The target is an HTH hxlR-type domain-containing protein.

Target sequence: MSAMPAPRIGDAYNPNCPTRHILDRIGDKWAVLVLLSLKDGPVRFNLLRRRIGAISQKMLSQTLKSLERDGLVSRAAFATVPVTVEYRLTPLAGGLIGILDQITGWAEAHVGDIMAARRAHDTGVEAIAA

Starting minibinder sequence: SKLREARPGLARSIVRFVRKLRRGEAERDDIDLVYDNQQDLYEAAESPEEAERLLARITEEAVREALAQ

Predicted complex (target, then binder):
Amino acid sequence: MSAMPAPRIGDAYNPNCPTRHILDRIGDKWAVLVLLSLKDGPVRFNLLRRRIGAISQKMLSQTLKSLERDGLVSRAAFATVPVTVEYRLTPLAGGLIGILDQITGWAEAHVGDIMAARRAHDTGVEAIAA
Amino acid sequence: SKLREARPGLARSIVRFVRKLRRGEAERDDIDLVYDNQQDLYEAAESPEEAERLLARITEEAVREALAQ
Repeated sequence: MSAMPAPRIGDAYNPNCPTRHILDRIGDKWAVLVLLSLKDGPVRFNLLRRRIGAISQKMLSQTLKSLERDGLVSRAAFATVPVTVEYRLTPLAGGLIGILDQITGWAEAHVGDIMAARRAHDTGVEAIAA
Repeated sequence: SKLREARPGLARSIVRFVRKLRRGEAERDDIDLVYDNQQDLYEAAESPEEAERLLARITEEAVREALAQ
């Protein structure tokens, strides 16, 4: 058995690597939808919730906090009454948007085939069990 | 109830915030506190429309209170 190579900073197969936080965001549908909803400029919380649809207040708030902690989204608060807050992409997120567009584009183009495959799998399993 | 609990906190934070704004003393933490309370109202309300109506009413009353003092 060969020796394991030393871990590198930015190694996605190292469990302690910060790269995994970024992969977690790509794998989180709410994070992806938030990021894509911000690609054309700053957006307020309630408009984000409406644009994404079917997301709870709590889930959107948690997703935005996570993206802010990761440095992908920034929050601008304005001293209006009541307070106004806008969310925007950071420059770091800019390079990610094109990748996310391609991922969602692929998903949209192949959803029919994927759903057909899922039905075939589930029907085959159910037919065997019956 | 969560809504009953959220309303007085929001009102107090807006009163304090408006008073600080008038004195030029408002800070980032004051803005963040009001925003967090606004979000609590939206979470507690039965709909976003209810939350918006309540926020407008609470804000109007709190501003009136802050300016009267």

All structures and binding effects described here come from computational prediction rather than measurement.

The first design applies Ile31→Glu + Val34→Ile to the starting binder, and predicted affinity falls. Both positions lie in the binder's second helix, where Ile31 rests against Ala79 and Val83 of a target loop and Val34 also meets Val83. After the mutations the binder sits differently, and neither new side chain keeps a stable contact. A carboxylate is probably ill suited to this nonpolar loop, although the larger isoleucine may contribute to the loss. The starting sequence is retained.

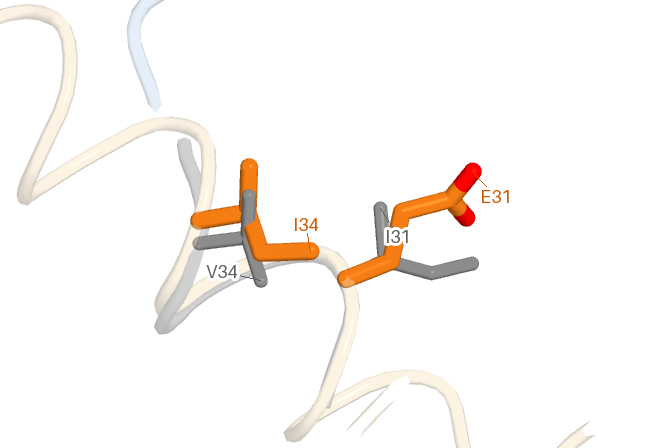
Ile31→Glu + Val34→Ile, with the old binder superposed on the new pose; old side chains are gray, new ones orange and target residues blue, though none lies close enough to be drawn here. Only one of the repeated predictions is pictured each time, with dashes for its possible hydrogen bonds; only those that persist from model to model count as bonds in the text.

With Tyr35→Trp + Glu52→Asp, predicted affinity rises. Tyr35, in the second helix, lies against the target's Arg75, Val83 and Val85 and hydrogen-bonds to Tyr87. Tryptophan gives up Arg75 and Tyr87 but keeps the valines and reaches Phe45, suggesting that a broad aromatic ring suits this hydrophobic patch. Position 52, in the third helix, only grazes the target's Asn46 with either acid. Elsewhere, the binder's Gln38 meets Pro82, Gln39 hydrogen-bonds to Gln57, and Pro48 settles against Arg49. The contacts point toward tryptophan without isolating its effect, and both mutations are carried forward.

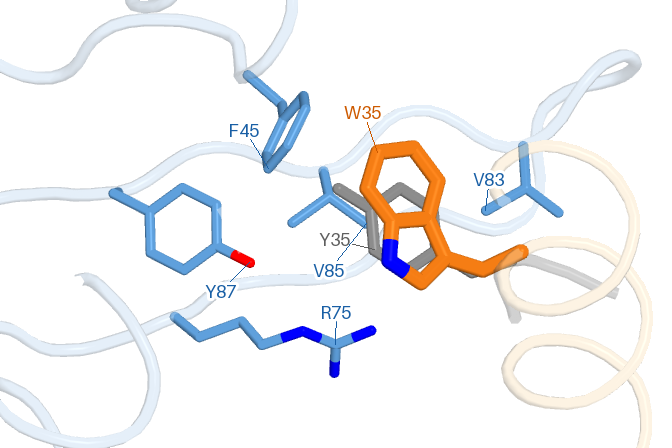
Tyr35→Trp beside target residues Phe45, Arg75, Val83, Val85 and Tyr87.

Ile31→Arg + Trp35→Leu lowers predicted affinity sharply relative to this new best design. No reliable binding pose emerges, so the explanation rests on what is removed: isoleucine's contact with the target's Ala79 and Val83, and tryptophan's with Phe45, Val83 and Val85. Leucine may be too small to span that patch, while arginine brings charge to a nonpolar surface near the target's own Arg75.

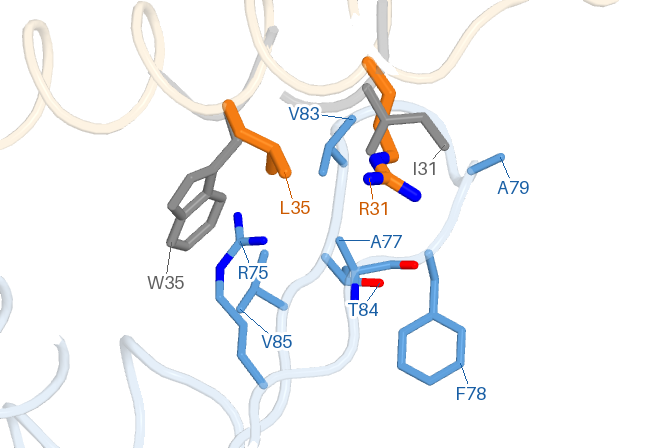
Trp35→Leu + Ile31→Arg, superposed on the earlier pose, near target residues including Arg75, Ala79, Val83 and Val85.

Predicted affinity also falls with Asp32→Ile + Val34→Ala. The binder's Asp32, in the second helix, forms a salt bridge with Arg75 on a target strand, whereas isoleucine merely brushes Arg75 and Ala77. Alanine at 34 still contacts Val83. The missing charge pair is the most visible cost, though the smaller side chain at 34 could also matter.

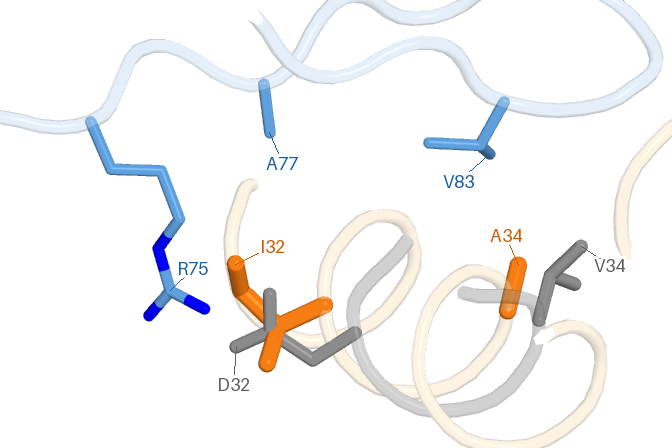
Asp32→Ile + Val34→Ala with the target's Arg75, Ala77 and Val83.

Ile14→Met + Gln38→Trp produces a large fall in predicted affinity, and the binder can no longer be placed with confidence. Ile14, in the first helix, has only a glancing contact with the target's Val81. Gln38, in the second, lies against Pro82 and Val83 and hydrogen-bonds to the backbone of Val83. A rigid, bulky indole is unlikely to reproduce the geometry of that bond.

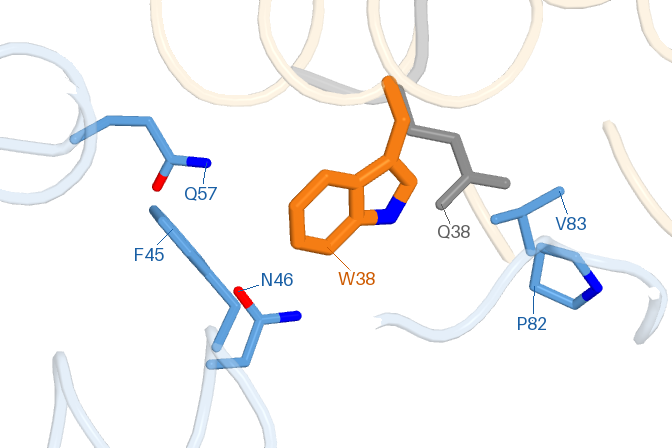
Gln38→Trp, superposed on the earlier pose, among the target's Phe45, Asn46, Gln57, Pro82 and Val83.

For Ile14→Ser + Gln39→Ala, predicted affinity drops steeply. Gln39, in the binder's second helix, leans on the target's Phe45 and hydrogen-bonds to Gln57; alanine has neither the reach nor the amide to do so. Serine at 14 loses the faint contact with Val81, and the binder's Thr59 parts from Pro82. Since Ile14 contributes so little directly, any cost of replacing it may arise within the binder's own fold.

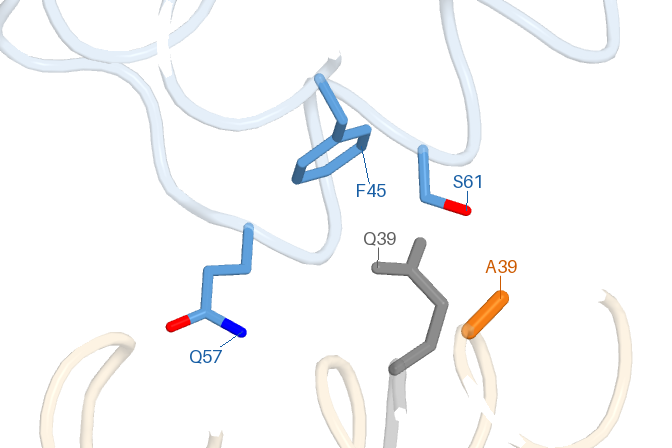
Gln39→Ala near the target's Phe45, Gln57 and Ser61.

Ile31→Val + Asp32→Glu raises predicted affinity. Valine keeps the contacts with the target's Ala79 and Val83 and adds Ala77, while glutamate preserves the salt bridge with Arg75. Both mutations conserve chemistry and alter length. Plausibly the shorter hydrophobe sits more snugly and the longer acid reaches its partner more easily, but their contributions cannot be separated. This becomes the best design so far, with Trp35 and Asp52 still in place.

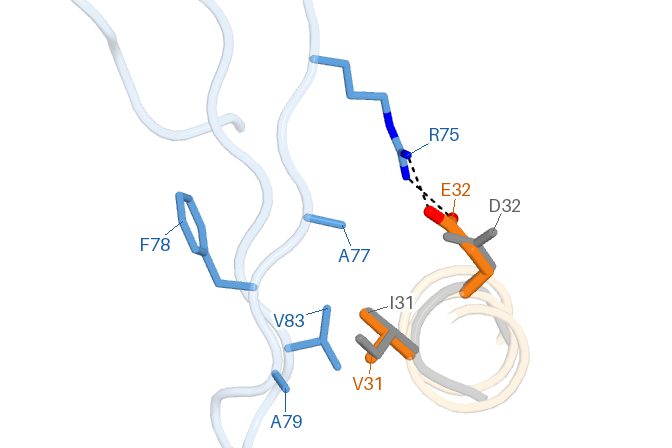
Ile31→Val + Asp32→Glu against the target's Arg75, Ala77, Phe78, Ala79 and Val83.

Against that design, Gln39→Thr + Thr59→Ile brings a large fall in predicted affinity. Threonine at 39 only skims the target's Gln57 and Ser61, losing glutamine's hydrogen bond to Gln57 and its contact with Phe45. Isoleucine at 59, in the third helix, meets Val81 and Pro82 just as threonine does. The binder also loses Val18's contact with Val81 and Tyr42's hydrogen bond to Asn46. As with alanine, a short side chain at 39 appears unable to bridge the gap.

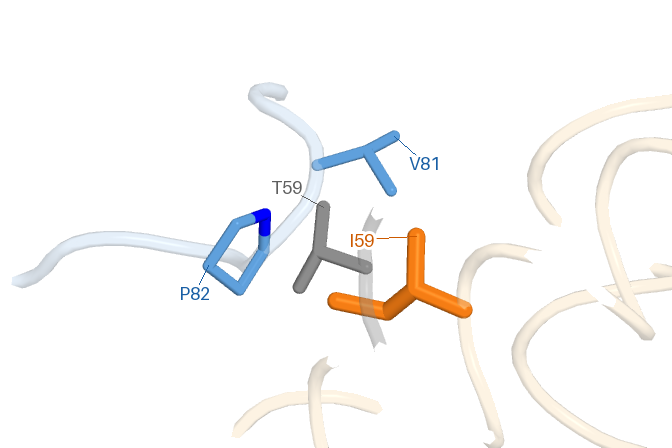
Thr59→Ile beside the target's Val81 and Pro82.

Val31→Tyr + Glu32→Gln is likewise predicted to bind far more weakly. Tyrosine touches the target's Ala77, Phe78 and Ala79 but leaves Val83, and the binder's Phe17, in the first helix, loses Ala79. Glutamine still hydrogen-bonds to Arg75, though without the attraction of opposite charges. The ring may be too large to nestle against the loop, and the neutral amide is probably a weaker partner for arginine.

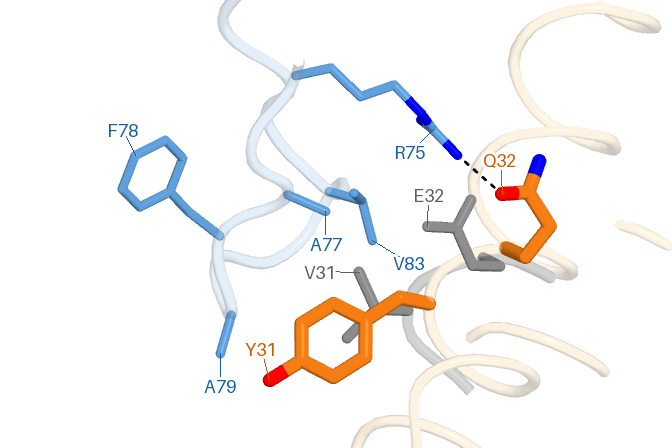
Val31→Tyr + Glu32→Gln with the target's Arg75, Ala77, Phe78, Ala79 and Val83.

Under Val31→Gln + Pro48→Gln, predicted affinity falls markedly and the pose becomes uncertain. The pair removes valine's contacts with the target's Ala77, Ala79 and Val83, along with the contact that Pro48, in the third helix, makes with Arg49. A polar residue at 31 again accompanies a loss, consistent with a nonpolar site, but the proline may matter as well.

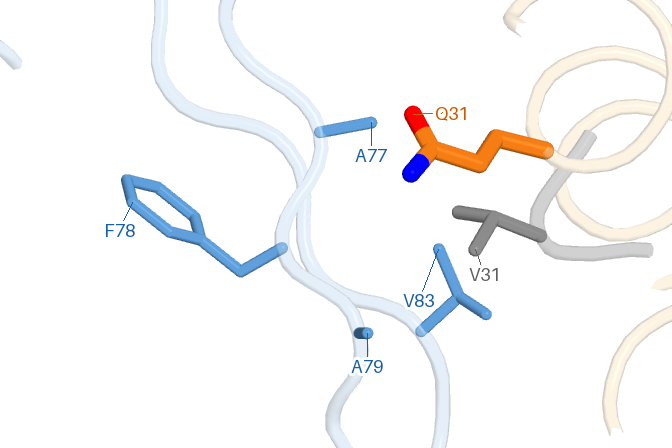
Val31→Gln near the target's Ala77, Phe78, Ala79 and Val83.

Gln38→Phe + Pro48→Ala greatly reduces predicted affinity, again without a dependable pose. Phenylalanine has no side-chain group to take over the hydrogen bond from Gln38 to the target's Val83 backbone, and alanine lacks the ring that Pro48 presents to Arg49. Together with the tryptophan result, this suggests that aromatic bulk is a poor substitute for the amide at 38, although neither mutation is tested alone.

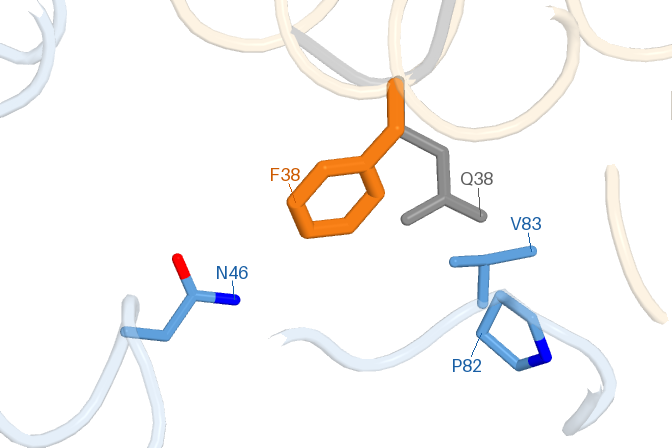
Gln38→Phe, superposed on the earlier pose, beside the target's Asn46, Pro82 and Val83.

A large fall in predicted affinity follows Val31→Ala + Glu43→Asp. Alanine retains the target's Val83 but no longer reaches Ala77 or Ala79. Glu43, in the second helix, rests against Gln57, whereas the shorter aspartate only approaches Lys58. The binder's Tyr42 also loses its bond to Asn46, and Pro48 separates from Arg49. If shortening isoleucine to valine helps at 31, shortening it further seems to leave too little surface.

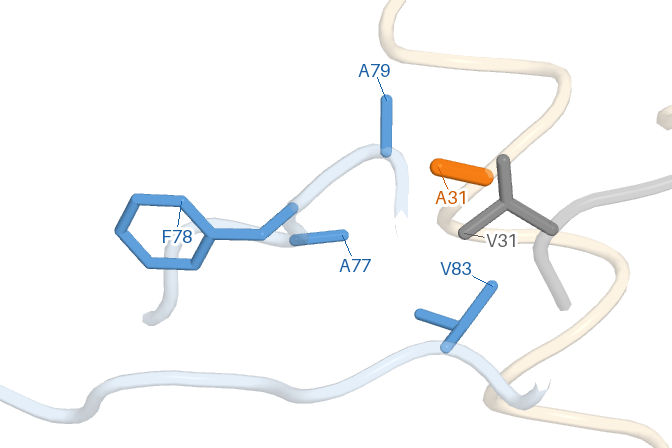
Val31→Ala with the target's Ala77, Phe78, Ala79 and Val83.

Val34→Ala + Pro48→Lys lowers predicted affinity. Alanine now makes only marginal contact with the target's Val83, and lysine trades proline's close fit against Arg49 for a loose approach to Arg49 and Arg50. The hydrogen bond from the binder's Tyr42 to Asn46 disappears. Positive charge beside these arginines may be unfavorable, but designs with neutral replacements at 48 also lose predicted affinity, so the absence of proline is the more general explanation.

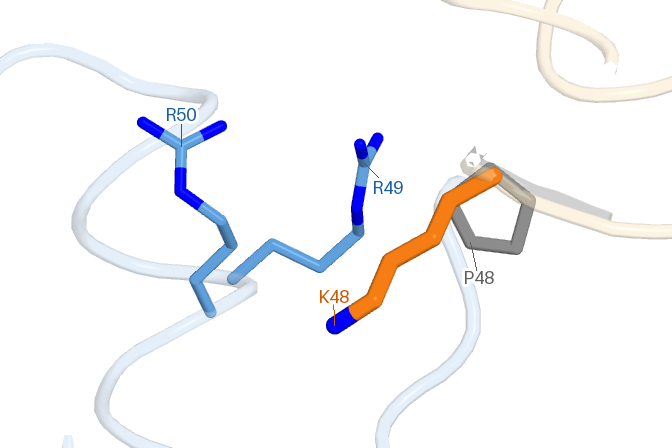
Pro48→Lys facing the target's Arg49 and Arg50.

With Tyr42→Ile + Glu43→Lys, predicted affinity plunges and no trustworthy pose is found. Tyr42, in the second helix, hydrogen-bonds to the target's Asn46, and both original residues lie against Gln57. Isoleucine cannot make that bond, while lysine reverses the charge near the target's Lys58. Either could unsettle the interaction with the target's helices.

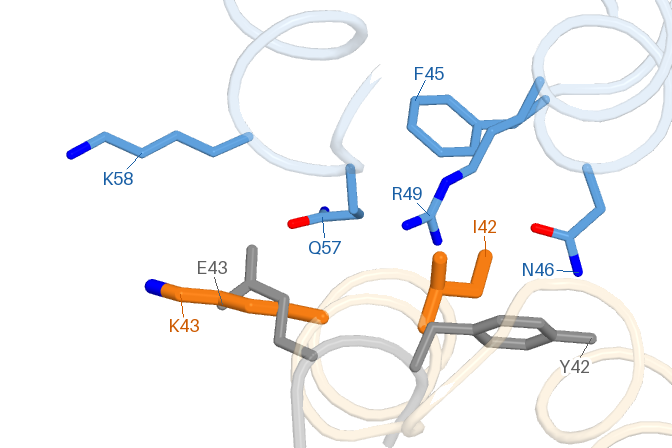
Tyr42→Ile + Glu43→Lys among the target's Phe45, Asn46, Arg49, Gln57 and Lys58.

Ile14→Lys + Pro48→Tyr causes a steep decline in predicted affinity. Lysine exchanges a slight contact with the target's Val81 for equally slight ones with Pro82 and Val83, and tyrosine finds no lasting partner in place of Arg49. These modest changes do not explain the size of the fall. Disturbance of the binder's fold, through loss of a hydrophobic side chain or of proline's backbone constraint, is one possibility.

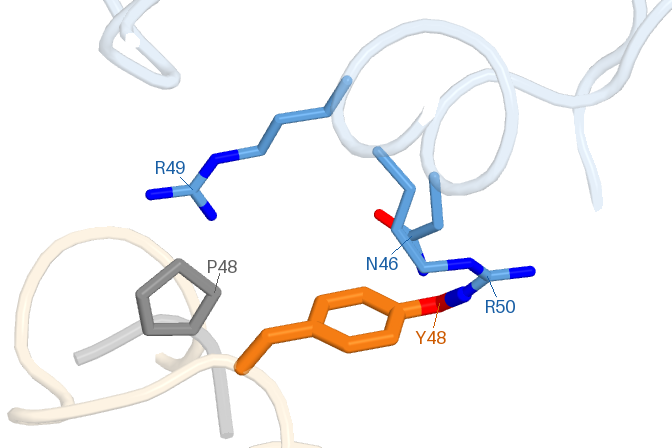
Pro48→Tyr near the target's Asn46, Arg49 and Arg50.

Predicted affinity is much lower for Leu21→Gly + Tyr42→Gln. Glycine removes the light contact of Leu21 with the target's Ala79 and Val81 and may loosen the first helix. Glutamine, though polar, only grazes Asn46, Arg49 and Gln57, suggesting that tyrosine's reach and ring matter. The effects spread: the binder's Phe17 leaves Val83, Gln39 loses its bond to Gln57, Pro48 leaves Arg49, and Arg28 comes near the similarly charged Arg75 of the target.

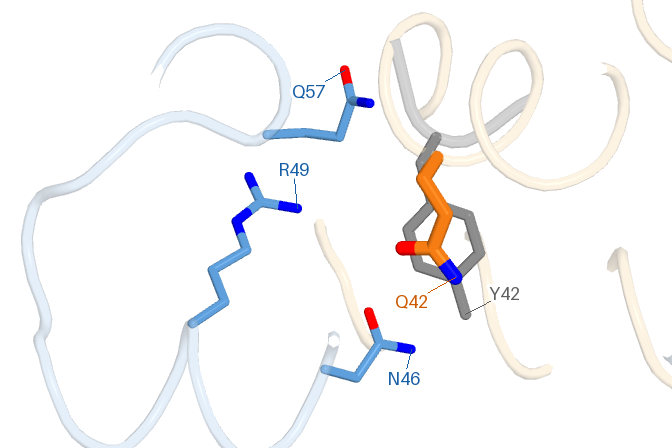
Tyr42→Gln with the target's Asn46, Arg49 and Gln57.

Glu32→His + Leu55→Ser leads to a large fall in predicted affinity, leaving the binding mode unresolved. Histidine cannot supply the negative charge that pairs Glu32 with the target's Arg75. Serine removes the hydrophobic side chain with which Leu55, in the third helix, covers Pro82. The loss could stem from either site or both.

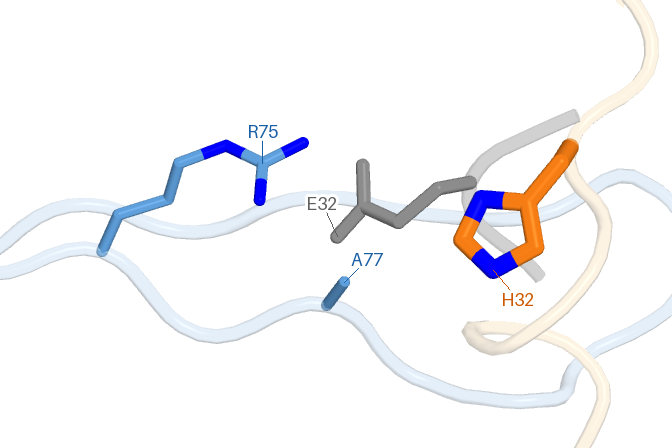
Glu32→His, superposed on the earlier pose, beside the target's Arg75 and Ala77.

The best design overall carries Ile31→Val + Asp32→Glu + Tyr35→Trp + Glu52→Asp. Its predicted affinity is far above that of the starting binder, and its interface is modelled with confidence.

Final sequence: SKLREARPGLARSIVRFVRKLRRGEAERDDVELVWDNQQDLYEAAESPEEADRLLARITEEAVREALAQ

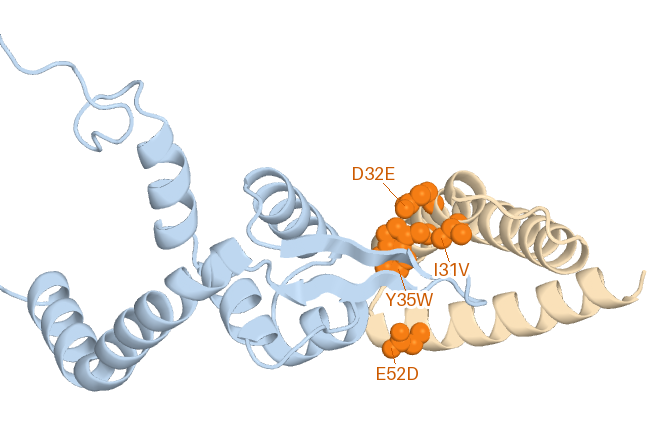
The final complex, with the target pale blue, the binder pale orange and side chains that differ from the start shown as orange spheres.

Because the mutations come in pairs, the preferences at individual positions remain inferences. The predictions favor a binder that surrounds the target's loop from Ala79 to Val83 with largely nonpolar side chains, here Phe17, Val18, Val31, Val34, Leu55 and Thr59. Position 31 favors a compact, branched hydrophobe, position 34 valine, and position 35 a large aromatic that reaches the target's Phe45, Val83 and Val85. Polar partners complete the interface: an acid at 32 for Arg75, glutamine at 38 for the Val83 backbone, glutamine at 39 for Gln57 and tyrosine at 42 for Asn46, supported by Glu43 against Gln57 and Pro48 against Arg49.

The predictions disfavor charged, polar, aromatic or very small residues at 31, loss of the negative charge at 32, aromatics at 38, shorter side chains at 39, 42 or 43, and replacement of Pro48. They also favor keeping the binder's Ile14 and Leu21, despite how little these residues touch the target.